# Editing a nanobody against Robertkochia thioredoxin

The target is thioredoxin from Robertkochia.

Target sequence: MNSVEGILFSGKNCGICTALKPKLSEVMNTYPGIDYRVVIAEEDPALAASHTVFNVPVLLILAEGREFRRYHGAFSLNEVKNDIDRLLSLMGD

Starting nanobody, numbered sequentially along the chain: QVQLVESGGGSVQAGGSLRLSCVASGDIRRIDSVGWFRQAPGKEREGVAALDILFGETYYADSVKGRFTVSLDNAKNTVYLQMNSLKPEDTALYYCAASRSYVDILEHPEEVDYWGQGTQVTVSA

Here is the predicted structure of the unmutated complex.
């Protein structure tokens, strides 16, 4: 089964996460086939560590369980969309 | 690398209009925000107008709200600033700005990654 996941690692006291979360949610809503979730790093530190996430925010895009792209801090949502579009195009071949 | 090239500046009488253009080229795939700043002689550079490319949200300095309109033509990679009802205090060097970040660049000018060379606007009484 082909699958694409998005994981946003956020934090309890993360001001830029507050700005990011609603905008990223809008982006991900345009991709109904992507399994998207938000993880509070302080509540699941083992998961964050397993993905080498030490600071928030971090967005991971996984394709079939493997990391395709990683974005940290104040990043471009245009780039995220372009990368996802390219990934989905490649998987449709 | 992104290059920003402004045009459309000039001299106009108070009450007049000008339209500035900024053509973006290079690796623009990562640009989230575009906008306009200005600097008058002896003053700090200040934000004028900005646009969030993905969501189409626009932001304006209070001093220009209702008189200036920022817009984007994605097909031409061109950002416009339509300036109406110009006043002598609008006289400044106008800079095109672009950022690879989702933040409002008027509130976070430190997040601007690329600047144009500027185009002069002079408004006479």
């Amino acid at each position: 089964m082909n699958s694409v996941e998005g994981i946003l690692f956020s934090g309890k006291n993360c001001g830029i996460c507050t700005a990011l979360k609603p905008k990223l949610s809008e982006v991900m809503n345009t991709y109904p086939g992507i399994d998207y979730r938000v993880v509070i790093a302080e509540e699941d530190p083992a998961l964050a560590a397993s993905h080498t996430v030490f600071n928030v925010p971090v967005l991971l895009i996984l394709a079939e369980g493997r990391e395709f792209r990683r974005y940290h801090g104040a990043f471009s949502l245009n780039e995220v969309k372009n990368d996802i579009d390219r990934l989905l195009s490649l998987m449709g071949d | 690398q992104v290059q920003l090239v402004e045009s459309g500046g000039g001299s106009v009488q108070a009450g007049g209009s000008l339209r500035l253009s900024c053509v973006a080229s290079g690796d623009i795939r990562r640009i989230d925000s575009v906008g306009w700043f200005r600097q008058a002689p002896g003053k700090e550079r200040e934000g004028v107008a900005a646009l969030d490319i993905l969501f189409g949200e626009t932001y304006y300095a209070d001093s220009v709200k209702g008189r200036f309109t920022v817009s984007l033509d994605n097909a031409k990679n061109t950002v416009y600033l339509q300036m109406n009802s110009l006043k002598p205090e609008d006289t400044a060097l106008y800079y095109c700005a672009a950022s690879r970040s989702y933040v409002d660049i008027l509130e976070h000018p430190e997040e601007v990654d690329y600047w144009g060379q500027g185009t002069q606007v002079t408004v006479s009484a």

All structures and binding outcomes here are computer predictions, not measurements.

## The binder's CDR loops

The first mutant combines D32->L in CDR1, D52->L in CDR2 and Y102->A in CDR3. The starting design, our first incumbent, has no reliable pose, so the old residues have no known partners. The predicted binding outlook is negative. The mutant also lacks a dependable pose, leaving no contacts to explain the drop.

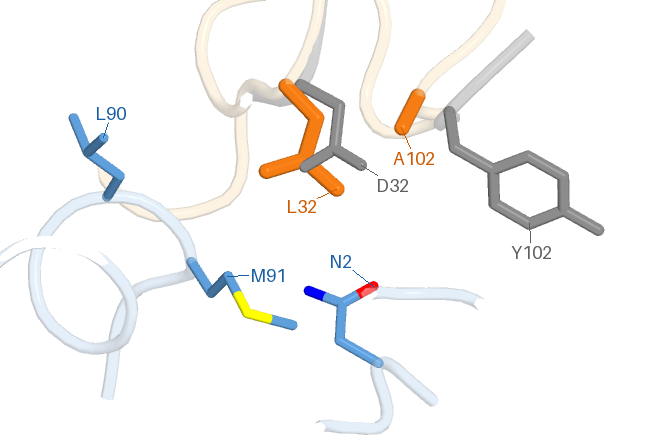
Y102->A and D32->L near target N2, L90 and M91, with the old binder laid onto the new pose, old side chains in gray, new ones in orange and target residues in blue. Each close-up shows one of several predicted models, with close polar atoms joined by dashes; a bond that most other predictions lack is treated as absent in the text.

The next mutant tries D32->S, L54->Q in CDR2 and Y102->V. Applied to this binder, the set is predicted to be detrimental. The pose stays uncertain, and no single edit can be blamed.

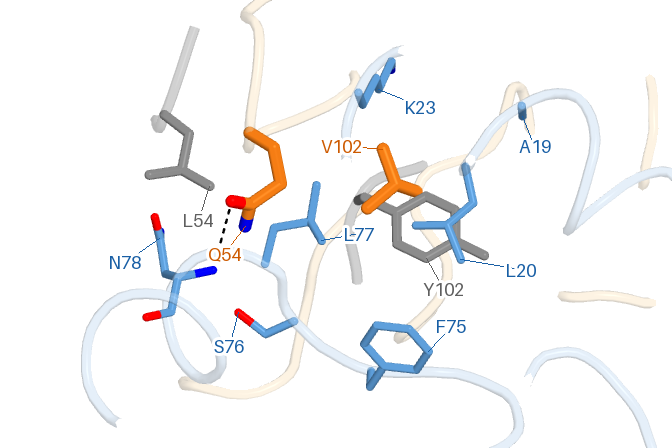
Y102->V and L54->Q with target A19, L20, K23 and F75 through N78.

L54->Y alone replaces an aliphatic side chain with an aromatic one. Swap it in and the nanobody is expected to end up a weaker binder. Again there is no trustworthy geometry to say why.

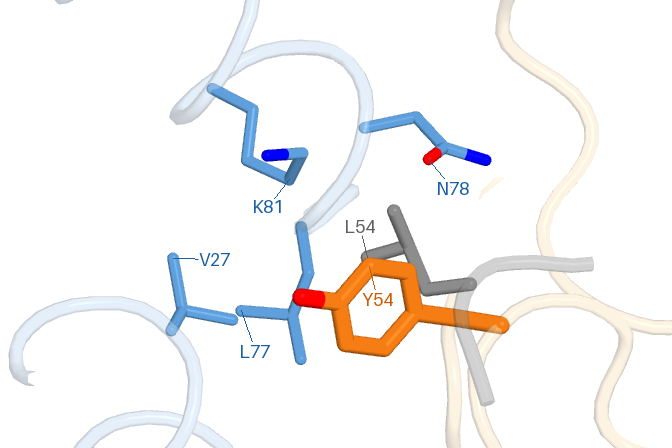
L54->Y with target V27, L77, N78 and K81.

D32->K reverses a charge in CDR1. In this mutant, predicted recognition of the target is poorer. Its placement is unresolved too, and the starting design remains the incumbent.

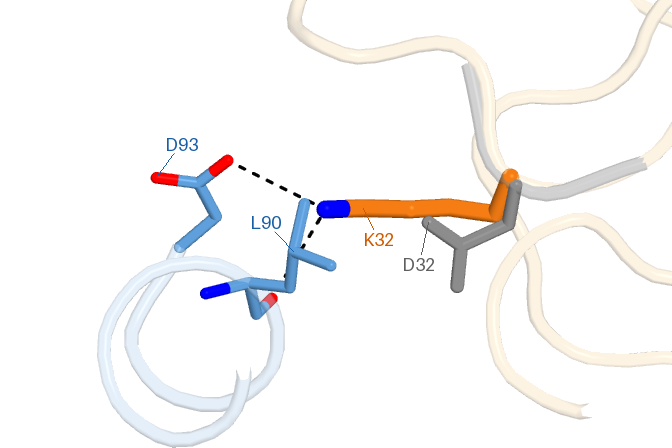
D32->K near target L90 and D93, with the old binder laid onto the new pose.

## Around target N78

R30->Y replaces a CDR1 arginine that has no assignable contacts. Upon this edit, the complex is predicted to form far more readily, and the mutant becomes the incumbent. A credible pose now appears: Y30 packs against target E79 and N82, hydrogen-bonds to N82, and uses its backbone to bond to target S76. The ring may help settle the loop against this helix, although the contacts alone cannot show why the whole pose firms up.

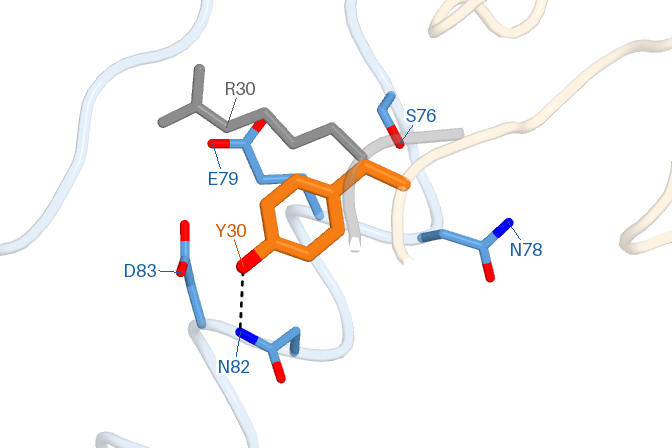
R30->Y with target S76, N78, E79, N82 and D83.

I53->T changes a CDR2 residue with no consistent target contact. As a result, predicted affinity increases, and the edit is kept. T53 hydrogen-bonds to target N78, so the likely benefit is a hydroxyl that can pair with a polar neighbor, which isoleucine cannot do.

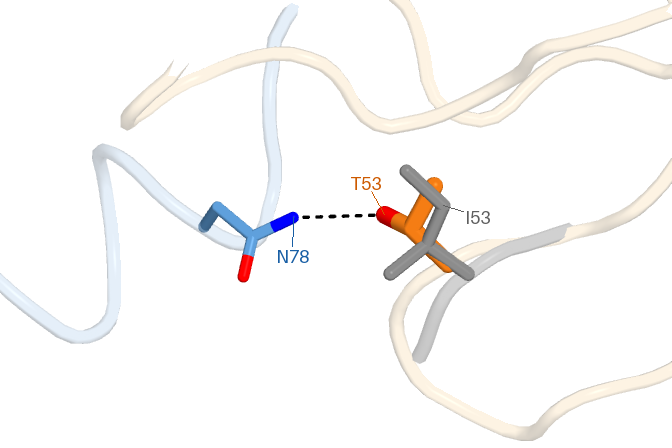
I53->T with target N78.

## CDR3 along target A74 and F75

V103->L lengthens a side chain that only grazes target A74. The predicted binding outlook is positive, and this mutant takes over as incumbent. L103 packs against both I16 and A74 of the target. Its longer reach probably covers more nonpolar surface, outweighing the packing that binder S101 and E111 lose against A74.

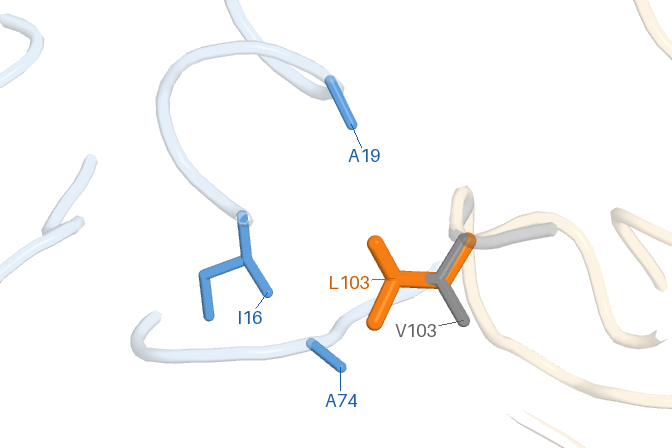
V103->L with target I16, A19 and A74.

S101->N enlarges a residue that now just brushes target A74 and F75. The edit is predicted to be about neutral for binding and is not kept. N101 packs against both residues, but binder R100 loses its salt bridge to target E79. The gain and loss may cancel.

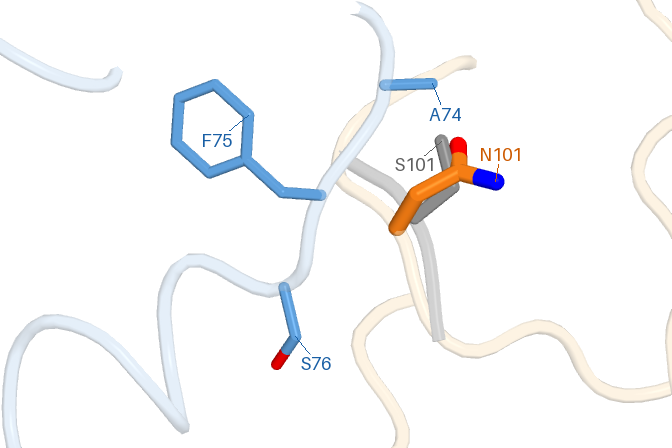
S101->N with target A74, F75 and S76.

The next mutant combines S99->L, R100->E and Y102->F. S99 has no stable contact, while R100 makes that salt bridge and a backbone-to-backbone hydrogen bond with target S76. Y102 lies against target L20, G73, A74, F75 and L77, hydrogen-bonding to the backbone of G73 and, through its own backbone, to K23 and F75. Swap in all three and the nanobody is expected to end up a stronger binder, so they are carried forward.

L99 still makes no steady contact, and E100 only skims target F75 and S76. F102 gives up the bond to G73 but retains its packing and backbone bonds, and adds target I16. Binder F55 and S101 gain packing on target V27 and A74/F75, respectively, while binder D52 loses a salt bridge to target K23 and L54 leaves target K81. A better nonpolar fit is plausible, but the credit cannot be divided among the edits.

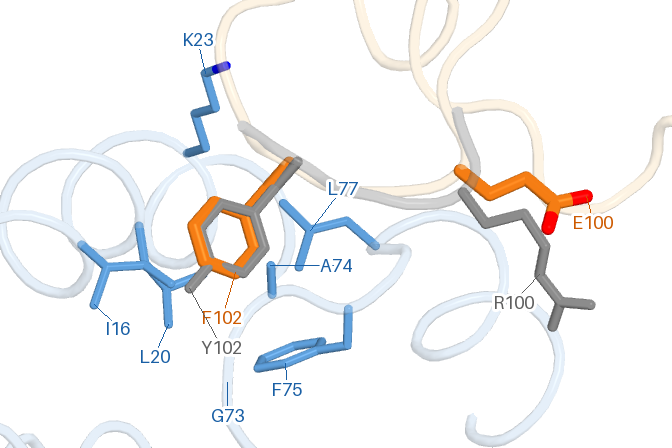
Y102->F and R100->E with target I16, L20, K23, G73, A74, F75 and L77.

## The target's S76–N78 segment and its flanks

D32->F replaces an aspartate that packs against target S76 and L77 and hydrogen-bonds to S76, N78 and the backbones of L77 and N78. In this mutant, predicted recognition is far poorer. No convincing pose survives. A bulky ring cannot accept those hydrogen bonds and probably crowds the site.

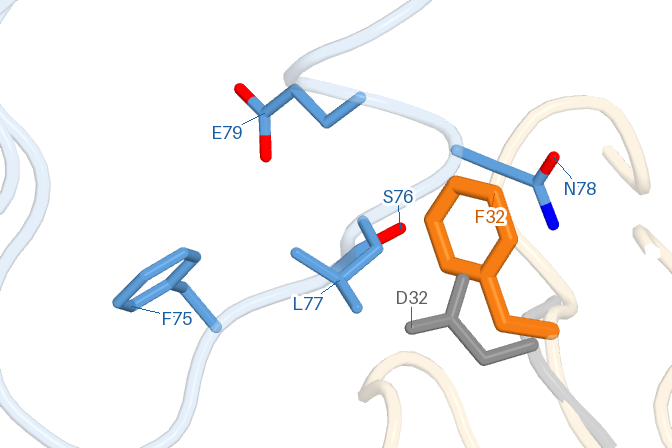
D32->F with target F75 through E79, the mutant laid onto the incumbent's pose.

F55->D, S101->T and L103->N come together. On the target, F55 rests against E26 and V27, S101 against A74 and F75, and L103 against I16 and A74. Upon these edits, the complex is predicted to form less readily, and the incumbent stays. T101 preserves its packing, but D55 puts a negative charge near target E26, and N103 makes only glancing contact with target I16, K23 and A74. Repulsion and lost nonpolar packing are both plausible causes.

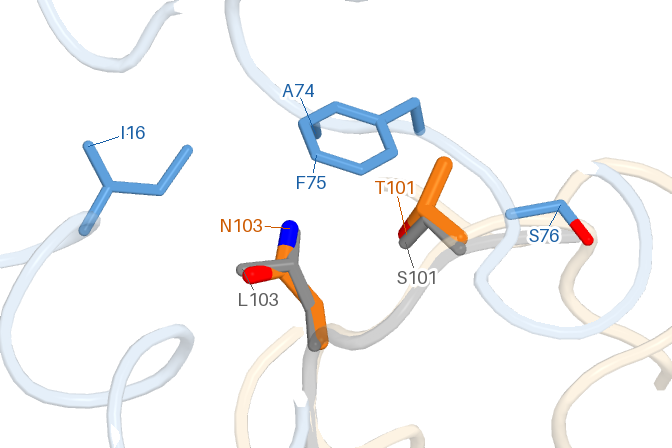
S101->T and L103->N with target I16, A74, F75 and S76.

Another mutant carries Y30->V, I31->F and F55->K. Y30 packs on target E79 and N82, the backbones of Y30 and I31 bond to target S76 and N78 respectively, and F55 covers target E26 and V27. As a result of the three edits, predicted affinity falls sharply. F31 keeps its backbone bond, and K55 forms a salt bridge with E26 but leaves V27. V30 hardly reaches the target, and binder D32 loses a hydrogen bond to N78 and its packing on L77. A disturbed CDR1 may cost more than the salt bridge returns.

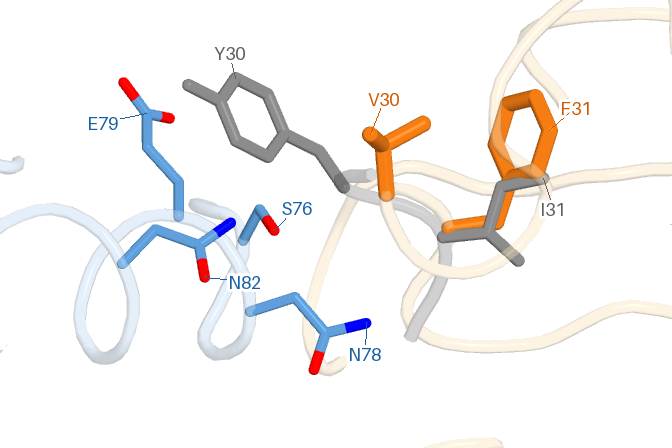
Y30->V and I31->F with target S76, N78, E79 and N82.

D32->N keeps nearly the same shape at the residue bonded to target S76, L77 and N78, while removing its charge. The predicted binding outlook is strongly negative. Of those contacts, N32 retains only the bond to the L77 backbone. An amide replaces one accepting oxygen with a donor, so this site appears to need the carboxylate itself, not merely something of its size.

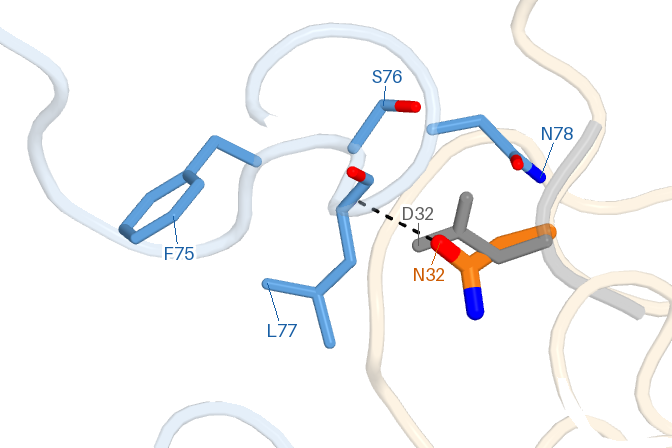
D32->N with target F75, S76, L77 and N78.

Y30->R restores the original residue in place of the ring lying on target E79 and N82. Applied to this binder, it is predicted to be roughly neutral, and Y30 stays. R30 keeps the backbone bond to target S76 and the packing on E79, but loses N82. Tyrosine's large early advantage therefore seems to depend on context, perhaps because the later edits now hold the pose.

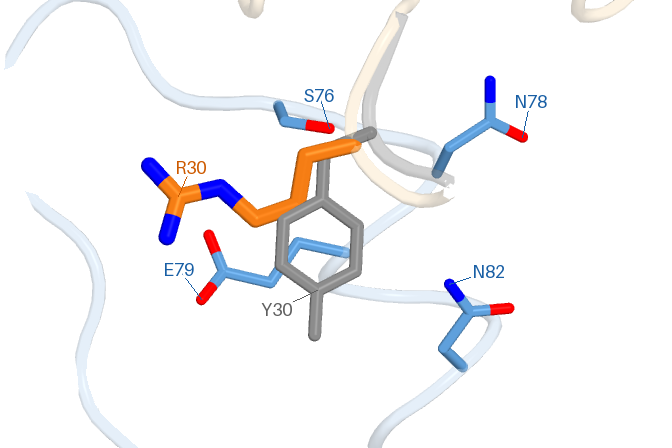
Y30->R with target S76, N78, E79 and N82.

D32->L, T53->L and S101->L put leucine at three polar positions. D32 bonds along target S76 to N78, T53 bonds to N78, and S101 packs on target A74 and F75. Swap these in and the nanobody is expected to end up a much weaker binder. The pose becomes unreliable. Losing D32 could be enough, given the single edits there, but the other two may contribute.

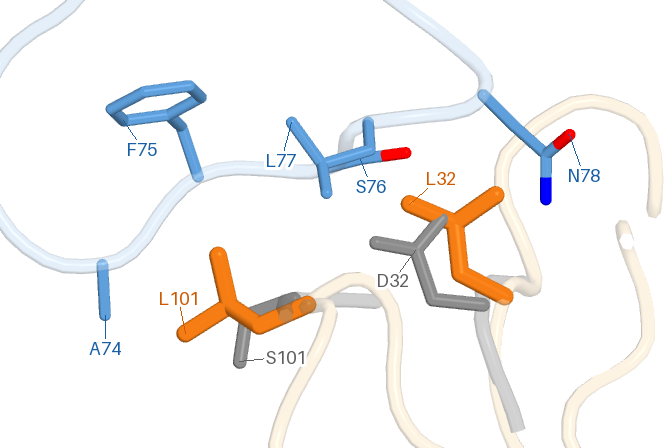
D32->L and S101->L with target A74 through N78, the mutant laid onto the incumbent's pose.

Y30->F, S101->T and F102->I change the residues on target E79/N82, on A74/F75, and across the patch around L20 and F75, respectively. In this mutant, predicted recognition is far poorer. F30 and T101 preserve their predecessors' contacts. I102 packs only on target L20, K23 and L77, losing I16, G73, A74, F75 and both backbone bonds. The missing ring is the likeliest cause, though it is not tested alone.

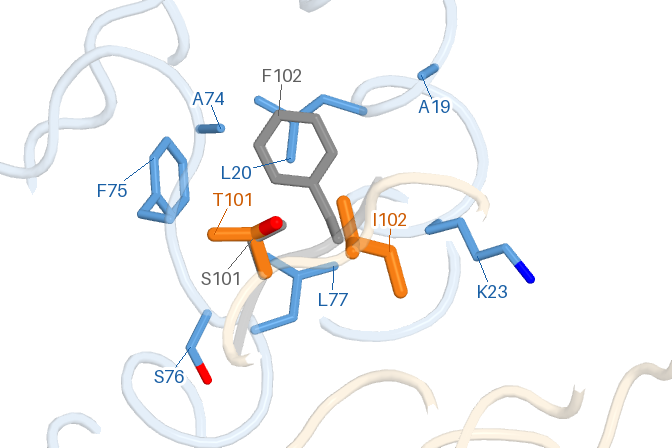
F102->I and S101->T with target A19, L20, K23, A74, F75, S76 and L77.

## What this target wants from a binder

The best design carries R30->Y, I53->T, S99->L, R100->E, Y102->F and V103->L. It has a confidently modelled interface and is predicted to bind far better than the start.

Final sequence: QVQLVESGGGSVQAGGSLRLSCVASGDIRYIDSVGWFRQAPGKEREGVAALDTLFGETYYADSVKGRFTVSLDNAKNTVYLQMNSLKPEDTALYYCAALESFLDILEHPEEVDYWGQGTQVTVSA

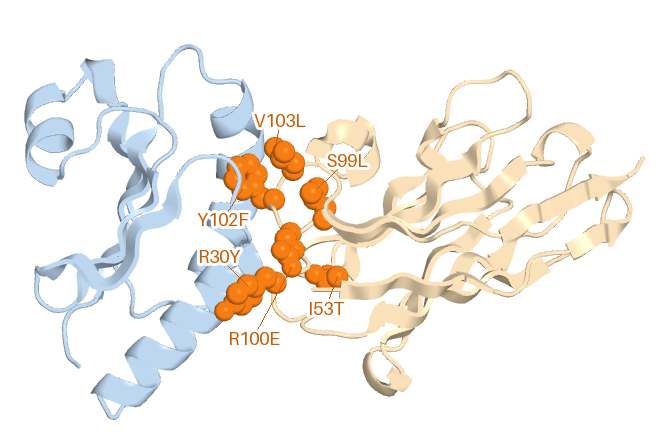
The final complex, with the target in pale blue, the binder in pale orange and side chains that differ from the start as orange spheres.

The predictions favor a polar anchor beside a nonpolar patch. At the target's S76–N78 segment, they favor aspartate at binder position 32, supported by a hydroxyl at 53, backbone bonds from 30 and 31, and packing from L54. Position 30 accepts tyrosine or arginine once the rest is in place.

For the patch formed by target I16, L20, A74, F75 and L77, they favor an aromatic ring at binder position 102 and leucine at 103, while 101 tolerates serine or asparagine. At the edge, binder F55 covers target E26 and V27, and binder D104 pairs with target K23, although D104 is never varied.

Above all, the predictions argue against replacing D32, even with asparagine. Less certainly, since these edits come in combinations, they discourage losing the ring at 102, shrinking 30 to valine, making 103 polar or placing a charge at 55.